# Mutations in an antibody Fv directed at a Trm112p-like protein

The target was a Trm112p-like protein from Bacteroidota.

Target sequence: MKKDLINKLCCPFDKNELELQIFAEDLSEDIREGILICPSCKRYYPIIHGIPIMSPDEYREKELELPIINRWKNQLKTSTVENFRVIEK

Starting Fv: VH: QVQLVQSGSEVKKPGASVTVSCKASGYDFDFFFMHWVRQAPGQGLEWIGWIYPYIDYTNYGQKFEDRVSMTRETSISTAYMELRSLRSDDTAVYYCLTASPLSGPRFAYWGQGTLVTVSS VL: DIQMTQSPSTLSASVGDRVTITCRASQTISSYLAWYQQKPGKAPNILIYKASTLQNGVPARFSGGGSGTEFTLTISGLQPDDFATYYCQQYLIGLWTFGQGTKVEIK

Structure prediction before any mutation:
Amino acid sequence: MKKDLINKLCCPFDKNELELQIFAEDLSEDIREGILICPSCKRYYPIIHGIPIMSPDEYREKELELPIINRWKNQLKTSTVENFRVIEK
Amino acid sequence: QVQLVQSGSEVKKPGASVTVSCKASGYDFDFFFMHWVRQAPGQGLEWIGWIYPYIDYTNYGQKFEDRVSMTRETSISTAYMELRSLRSDDTAVYYCLTASPLSGPRFAYWGQGTLVTVSS
Amino acid sequence: DIQMTQSPSTLSASVGDRVTITCRASQTISSYLAWYQQKPGKAPNILIYKASTLQNGVPARFSGGGSGTEFTLTISGLQPDDFATYYCQQYLIGLWTFGQGTKVEIK
């Protein structure tokens, strides 16, 4: 995923701008792993293998995503996740 | 109900291009990959690539990367696959199909197929 | 690239038989494996995704098993409608690969 693509993305639920956290880049500095977070509804959208998963909740599988999110636990720091949303402590 | 309706069969000469269309209904077109798969007569299935309509993002099989273009028109829920520089071994039935970006073919609905015949 | 190898290439069976088709991946694909049924002149239909999850509307006589590199499709009590070609397909990460197919024929 090219870094400037974030300027064309919005939350598919509420249309708000998304905040990007980058966890891994390739040699071309394209994003390989990261997370997009809607600051309004707290929904998150993971970037996996360079693909932003911009799907509504009903089209997502929690059990496929959780192991990947858990790999990022240290980089997420104070946040945890539930029901495709970030939960602040 | 989910439905994918493809354009009609085509007869082309070597060196030409073909565009196959796939009109989707019954689901949120933007949020699923549209894959393209072909099957030559008497042969197995061959993956060509996908488009993610929401962000207009594509990924092509290495064999097709230099000759294929996938596009979409979201206002009419329609995906397009163009294959350029046709040769006789491109003769096949071309299918569109939906899939979730991460869950894969869980919502795998296939179009009816489009026969493209490439002959001199 | 991840290669998918099906066996057997052709399988002869009678109505009521239990048949098993095997699919092997060249490297681990976890459970990112689907099974399809295709009849002549028709698009493939998905039977199973996530290695063992039955698609809605698929008869319970179809079942999937395995993980990692070895997977099976089992048909318990083969019916006349089940004589078709079956494909496995990996969908781990960005690229799809189909097995070469297994034709199930009347004995």

The site consisted mostly of target loops. It ran from a largely nonpolar patch around L9, P12 and I48 to P56, past Y59, to a stretch where the acidic E61, E63 and E65 flanked L64. Binder residues carry the prefix VH or VL, unprefixed residues belong to the target, and numbering is sequential along each chain.

All structures were modeled, and the effects on binding were estimated from them without experimental testing. Each variant was compared with the parent sequence, meaning the best design at that point.

## VH F31H

VH F31, in CDR-H1, rested against P12 and P56. The F31H variant was predicted to be a stronger binder than the starting Fv and became the parent sequence. Histidine kept P12 and exchanged P56 for M54, while VL Y32 and VL K50 gained contacts with L64. The smaller ring may have let the Fv settle differently across the site.

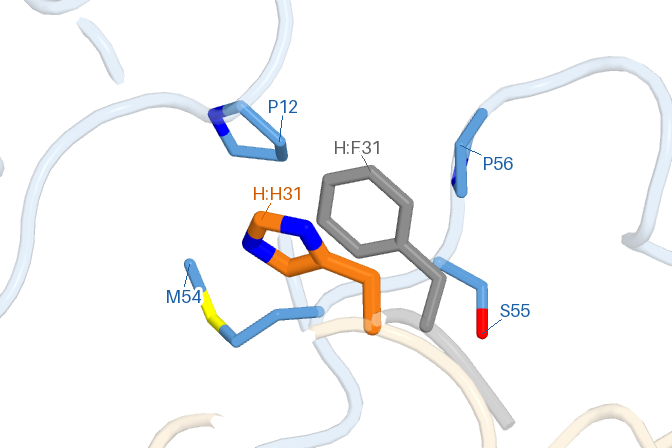
VH F31H, with the old side chain gray, the new one orange and target P12, M54, S55 and P56 blue. In every panel, a dashed line is a polar contact in that particular model; the discussion ignores those that don't recur across predictions.

## VH S103W

In CDR-H3, VH S103 lay against E61 and hydrogen-bonded to it and to the Y59 backbone. S103W yielded a binder expected to grip the target far less firmly than the parent sequence. Tryptophan lost those bonds and met I48, L64, E65 and I68, while VH Y52 lost contacts with I51 and P52. Accommodating the bulky indole probably displaced the binder.

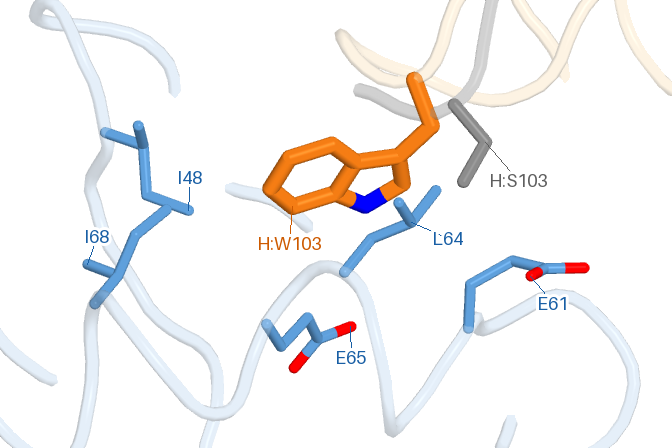
VH S103W near target I48, E61, L64, E65 and I68, with the old binder superposed on the new pose.

## VH S103R

The same serine, a partner of Y59 and E61, was changed to arginine. With S103R in place, the binder was predicted to underperform the parent sequence. Arginine touched Y59 and bonded to the E58 backbone but formed no salt bridge with E61, and VH Y52 again lost contacts. Small size apparently mattered more here than complementary charge.

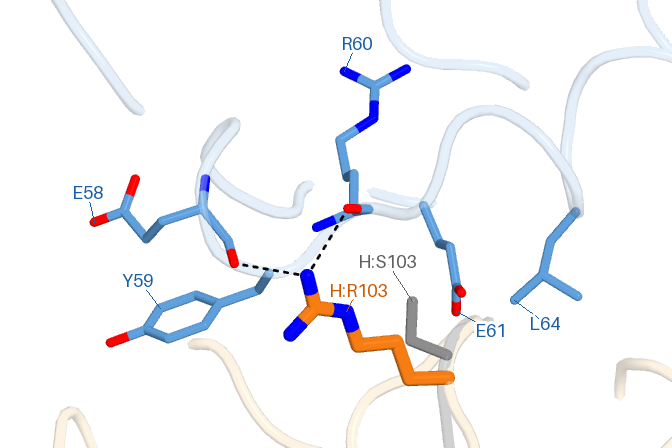
VH S103R with target E58, Y59, R60 and E61.

## VH L102K

VH L102, in CDR-H3, contacted I48, I53 and E65. For predicted binding, L102K was strongly detrimental. The variant could not be placed reliably on the target, so its contacts were unknown. One possible cause was the cost of burying a charge beside the target's isoleucines.

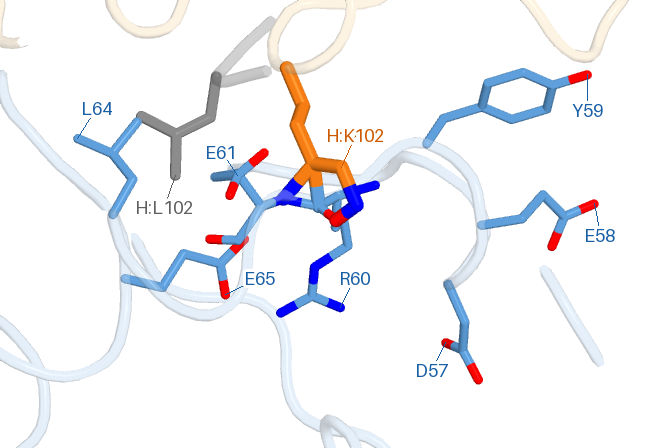
VH L102K with target Y59, E61, L64 and E65.

## VL I93K

VL I93, in CDR-L3, lay against I48 and H49. I93K gave a much worse binder in the prediction. Lysine retained only H49, and VL Y32 and VL K50 lost contacts with L64. A charged, flexible side chain was probably a poor substitute for a branched hydrocarbon beside I48.

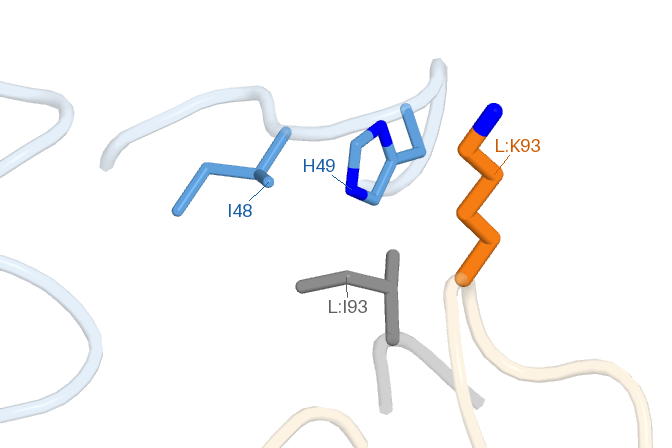
VL I93K beside target I48 and H49.

## VH Y54F

In CDR-H2, VH Y54 touched L9 and target M54 and hydrogen-bonded to the C10 backbone. The Y54F variant, built from the parent sequence, was computed to be the weaker binder. Phenylalanine preserved the nonpolar contacts but lost the bond, and some CDR-H3 contacts also disappeared. An aromatic ring here may have been worth its bulk only when anchored by the hydroxyl.

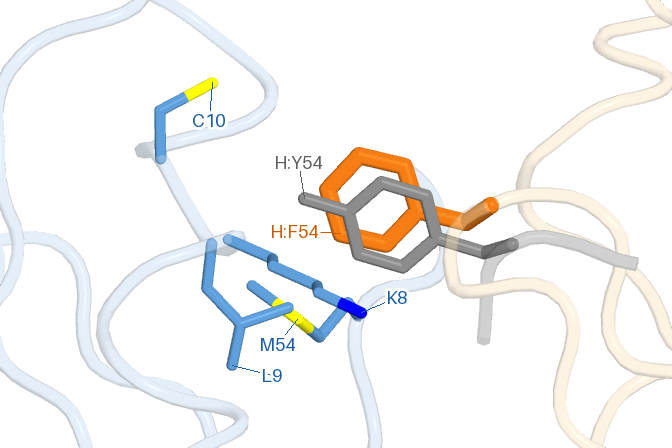
VH Y54F with target K8, L9, C10 and M54.

## VL Y49V

The framework residue VL Y49 only grazed E61. Y49V yielded a binder predicted to hold the target less firmly than the parent sequence. Valine made no lasting target contact, VH P101 left I53, and VL Y32 lost its bond to the L64 backbone. The tyrosine may have supported neighboring binding loops despite its marginal direct contact.

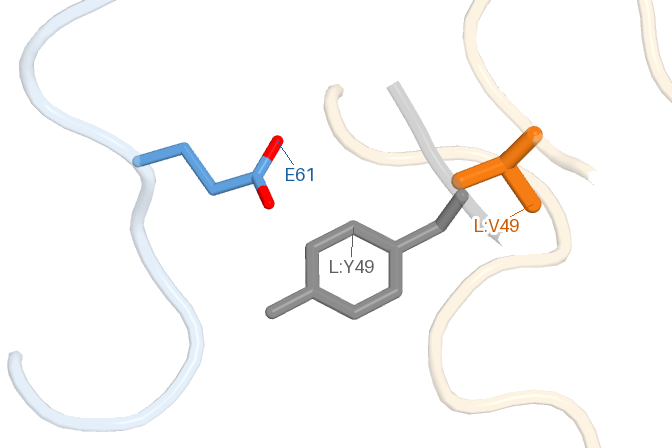
VL Y49V near target E61.

## VH L102Q

Glutamine replaced VH L102, the leucine adjoining I48, I53 and E65. With L102Q in place, the modeled binder underperformed the parent sequence. Glutamine kept I53 and E65 and added a hydrogen bond to E65, but lost I48, and VH Y52 lost contacts with I51 and P52. Together with the lysine result, this suggested that the position favored a nonpolar side chain, even with an acidic partner in reach.

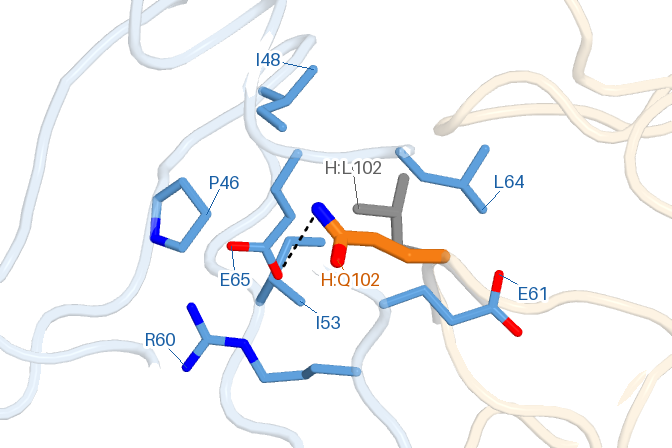
VH L102Q with target I48, I53, L64 and E65.

## VH F32I

VH F32, in CDR-H1, leaned on Y59. As far as computed binding went, F32I was detrimental. Isoleucine still touched Y59, and contacts were gained elsewhere, so the contacts did not explain the result. A flat ring may simply have fitted the target tyrosine better.

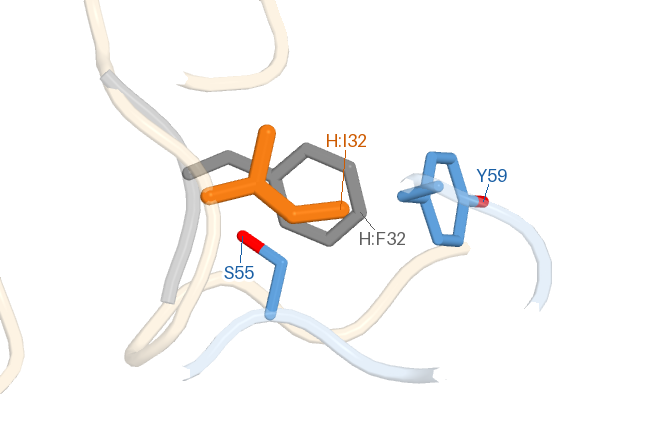
VH F32I beside target S55 and Y59.

## VH Y54I

Isoleucine replaced VH Y54, which touched L9 and target M54 and bonded to the C10 backbone. Y54I gave a better predicted binder and joined VH F31H in the parent sequence. Isoleucine touched only L9, but VH H31 gained a backbone hydrogen bond to S55, and VH F32 reached S55 and P56. Other contacts were lost, including that of VH L102 with I48. The compact, branched side chain may have let CDR-H1 sit closer, outweighing the losses in a way phenylalanine had not.

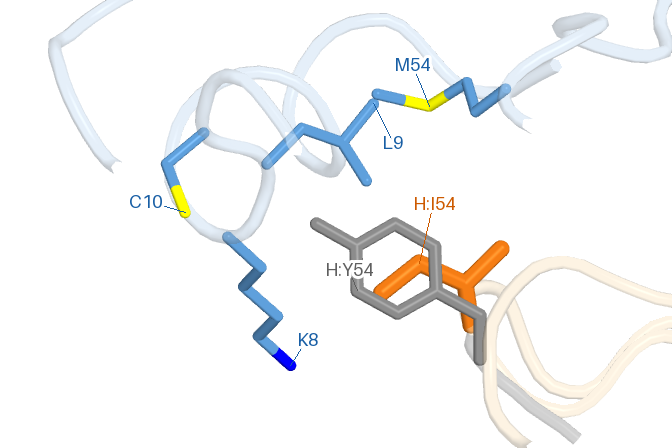
VH Y54I with target K8, L9, C10 and M54.

## VH F33L

VH F33, in CDR-H1, rested on I51. Built from the new parent sequence, the F33L variant was predicted to be much the weaker binder. Leucine had no stable target contact, and VH F32 lost S55. Hydrophobic character alone seemed insufficient without the ring's reach toward I51.

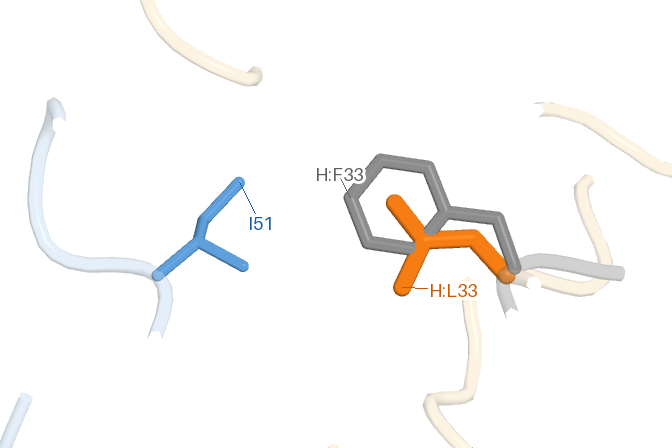
VH F33L near target I51.

## VL I93L

In this parent sequence, VL I93 touched only H49. I93L yielded a binder expected to grip the target about as firmly, and the mutation was not retained. Leucine kept H49, and VH Y52 regained a bond to the target M54 backbone. The position appeared to tolerate a change in branching when the side chain stayed nonpolar.

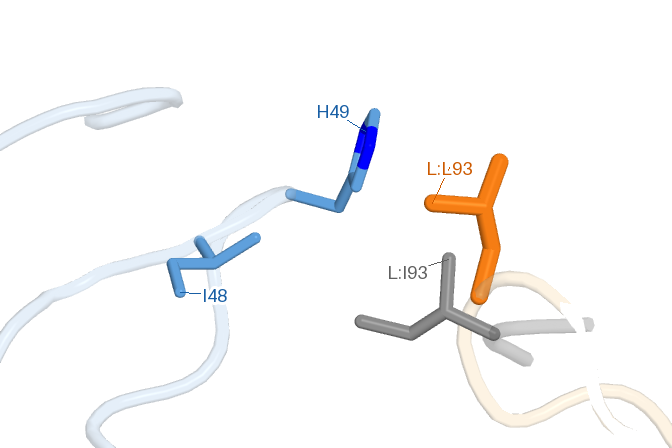
VL I93L beside target I48 and H49.

## VL Y32D

VL Y32, in CDR-L1, lay against L64. With Y32D in place, the binder was predicted to fall short of the parent sequence. Aspartate made no persistent target contact, and across the interface VH H31 shifted from P12, M54 and S55 to P56 and Y59. A short acid probably could not cover L64 and may have been repelled by the nearby target glutamates.

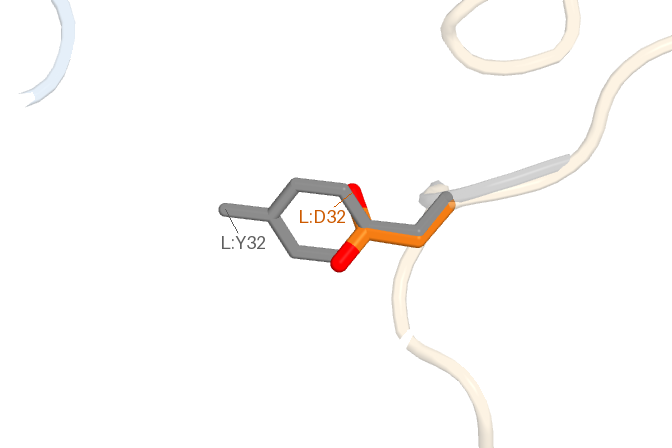
VL Y32D, with the old binder superposed on the new pose and no target residue near enough to draw.

## VH F32Y

VH F32 now contacted S55, P56 and Y59. For modeled binding, F32Y was strongly detrimental. Tyrosine kept only Y59, while VH I54 left L9 and VH S100 lost its bond to the Y59 backbone. The added hydroxyl probably did not fit a snug space that suited the unsubstituted ring.

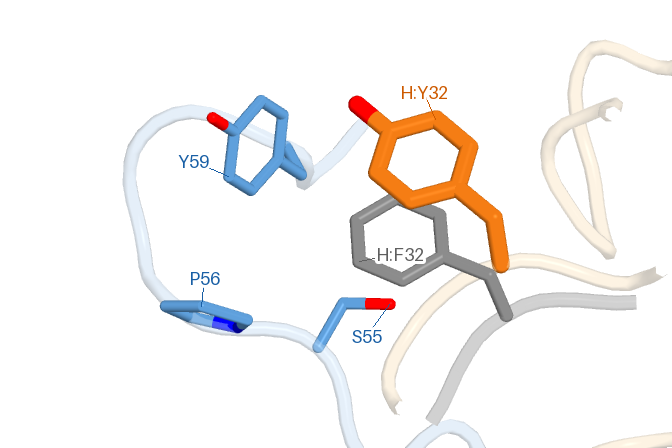
VH F32Y with target S55, P56 and Y59.

## VH I54M

VH I54, which touched L9, was changed to methionine. I54M gave a much worse predicted binder. The new side chain met target M54 instead of L9, VH F32 lost S55, and VH S100 lost its bond to Y59. The longer, flexible chain may have disturbed the seating that isoleucine allowed.

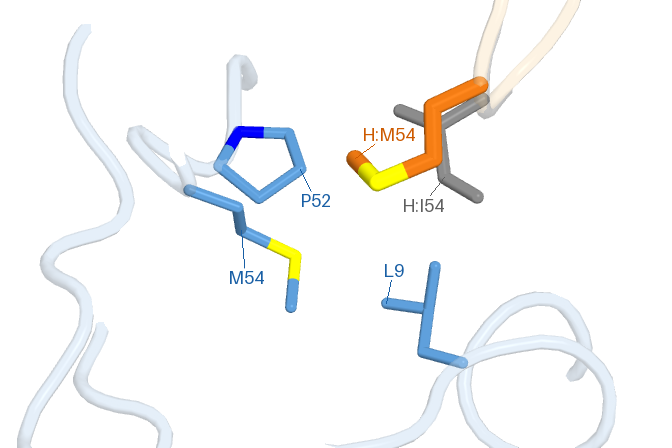
VH I54M with target L9, P52 and M54.

## VH Y57F

VH Y57, in CDR-H2, touched M1 and L5 and hydrogen-bonded to the K2 backbone. The Y57F variant was computed to bind more weakly than the parent sequence. Phenylalanine lost these contacts and met I51 instead. The hydroxyl had probably tethered the ring to the target's N-terminal segment.

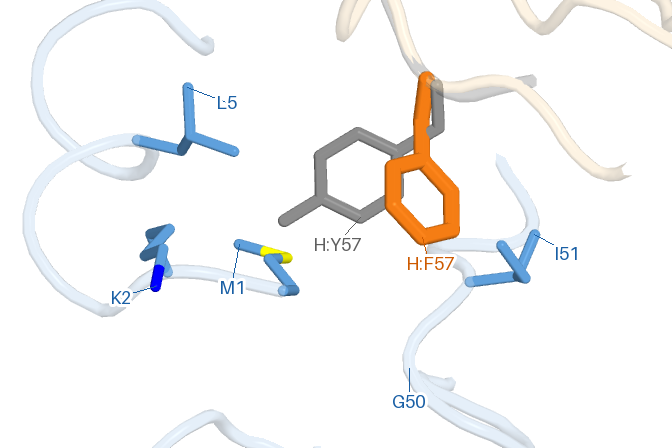
VH Y57F with target M1, K2, L5 and I51.

## VH Y52L

Also in CDR-H2, VH Y52 lay across I51 and P52 and bonded to the P52 backbone. Y52L yielded a binder expected to grip far less firmly than the parent sequence. Leucine only brushed P52, VH F32 lost S55, and VH I54 lost L9. New contacts by neighboring residues apparently could not replace the tyrosine's combination of broad surface and hydrogen bonding.

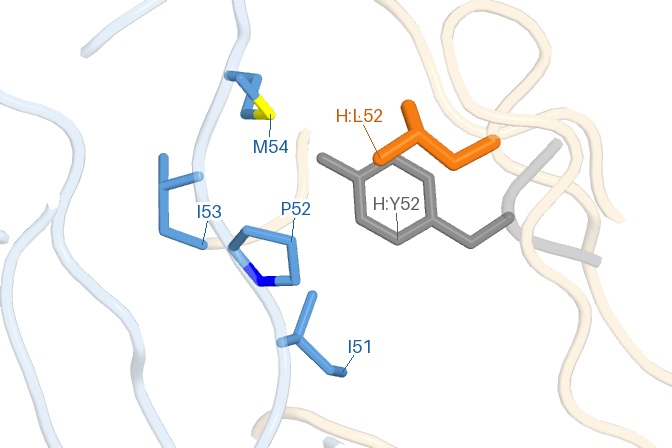
VH Y52L with target I51, P52, I53 and M54.

## VH R106G

VH R106, in CDR-H3, lay alongside E61 and formed a salt bridge with it. With R106G in place, the binder was predicted to underperform the parent sequence by a wide margin. Glycine made no sustained target contact, and CDR-H1 contacts rearranged, with VH F32 losing S55 and P56. Loss of the charge pair was the likely cause, perhaps compounded by greater loop flexibility.

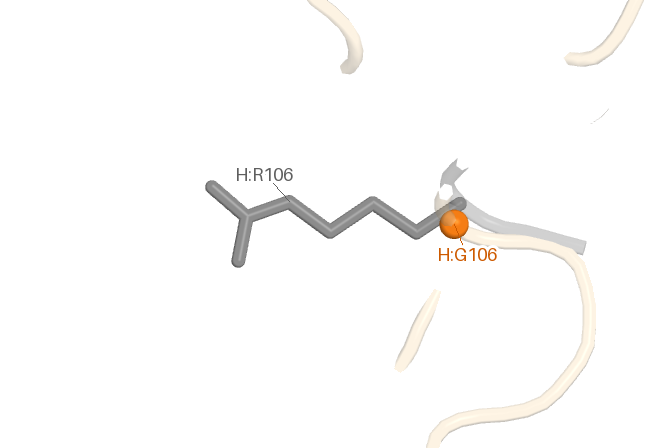
VH R106G, with the old binder superposed on the new pose and no target residue near enough to draw.

## The final design and the target's preferences

The best design carried VH F31H and VH Y54I. It was predicted to bind far better than the starting Fv, and its interface was modeled with confidence.

Final Fv: VH: QVQLVQSGSEVKKPGASVTVSCKASGYDFDHFFMHWVRQAPGQGLEWIGWIYPIIDYTNYGQKFEDRVSMTRETSISTAYMELRSLRSDDTAVYYCLTASPLSGPRFAYWGQGTLVTVSS VL: DIQMTQSPSTLSASVGDRVTITCRASQTISSYLAWYQQKPGKAPNILIYKASTLQNGVPARFSGGGSGTEFTLTISGLQPDDFATYYCQQYLIGLWTFGQGTKVEIK

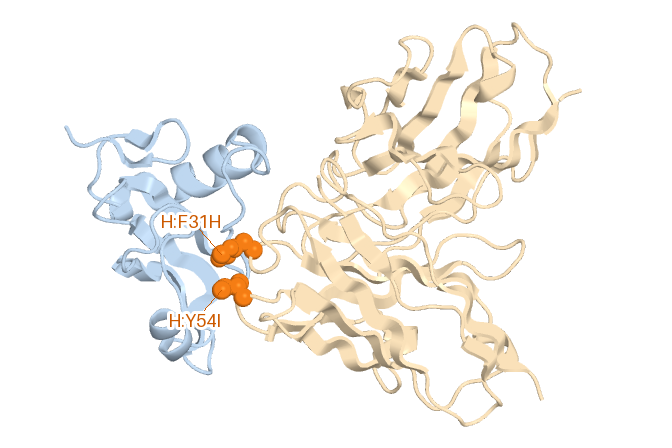
The final complex, with the target pale blue, the binder pale orange and the VH H31 and VH I54 side chains as orange spheres.

On the largely nonpolar part of the site, the predictions favored specific aromatic residues. Phenylalanine suited VH 32, against S55, P56 and Y59, and VH 33, against I51. Tyrosine suited VH 52 and VH 57, where it also bonded to the target backbone at P52 and K2. Smaller side chains were preferred to the original rings at VH 31, with histidine against P12 and M54, and at VH 54, with isoleucine against L9.

Around the acidic stretch, the predictions favored VH R106 paired with E61 and a small serine at VH 103. VL K50 paired with E63 but was never varied. Uncharged, hydrophobic surface was preferred nearby: VH L102 and VL Y32 against L64, isoleucine or leucine at VL 93 against H49, and the framework ring of VL Y49.

The models disfavored bulk at VH 103, polar or charged residues at VH 102, lysine at VL 93, aspartate at VL 32 and removal of the VH R106 side chain. They also disfavored aliphatic replacements at VH 32, VH 33 and VH 52, methionine or phenylalanine at VH 54, and even the addition of a hydroxyl at VH 32 or its removal at VH 57.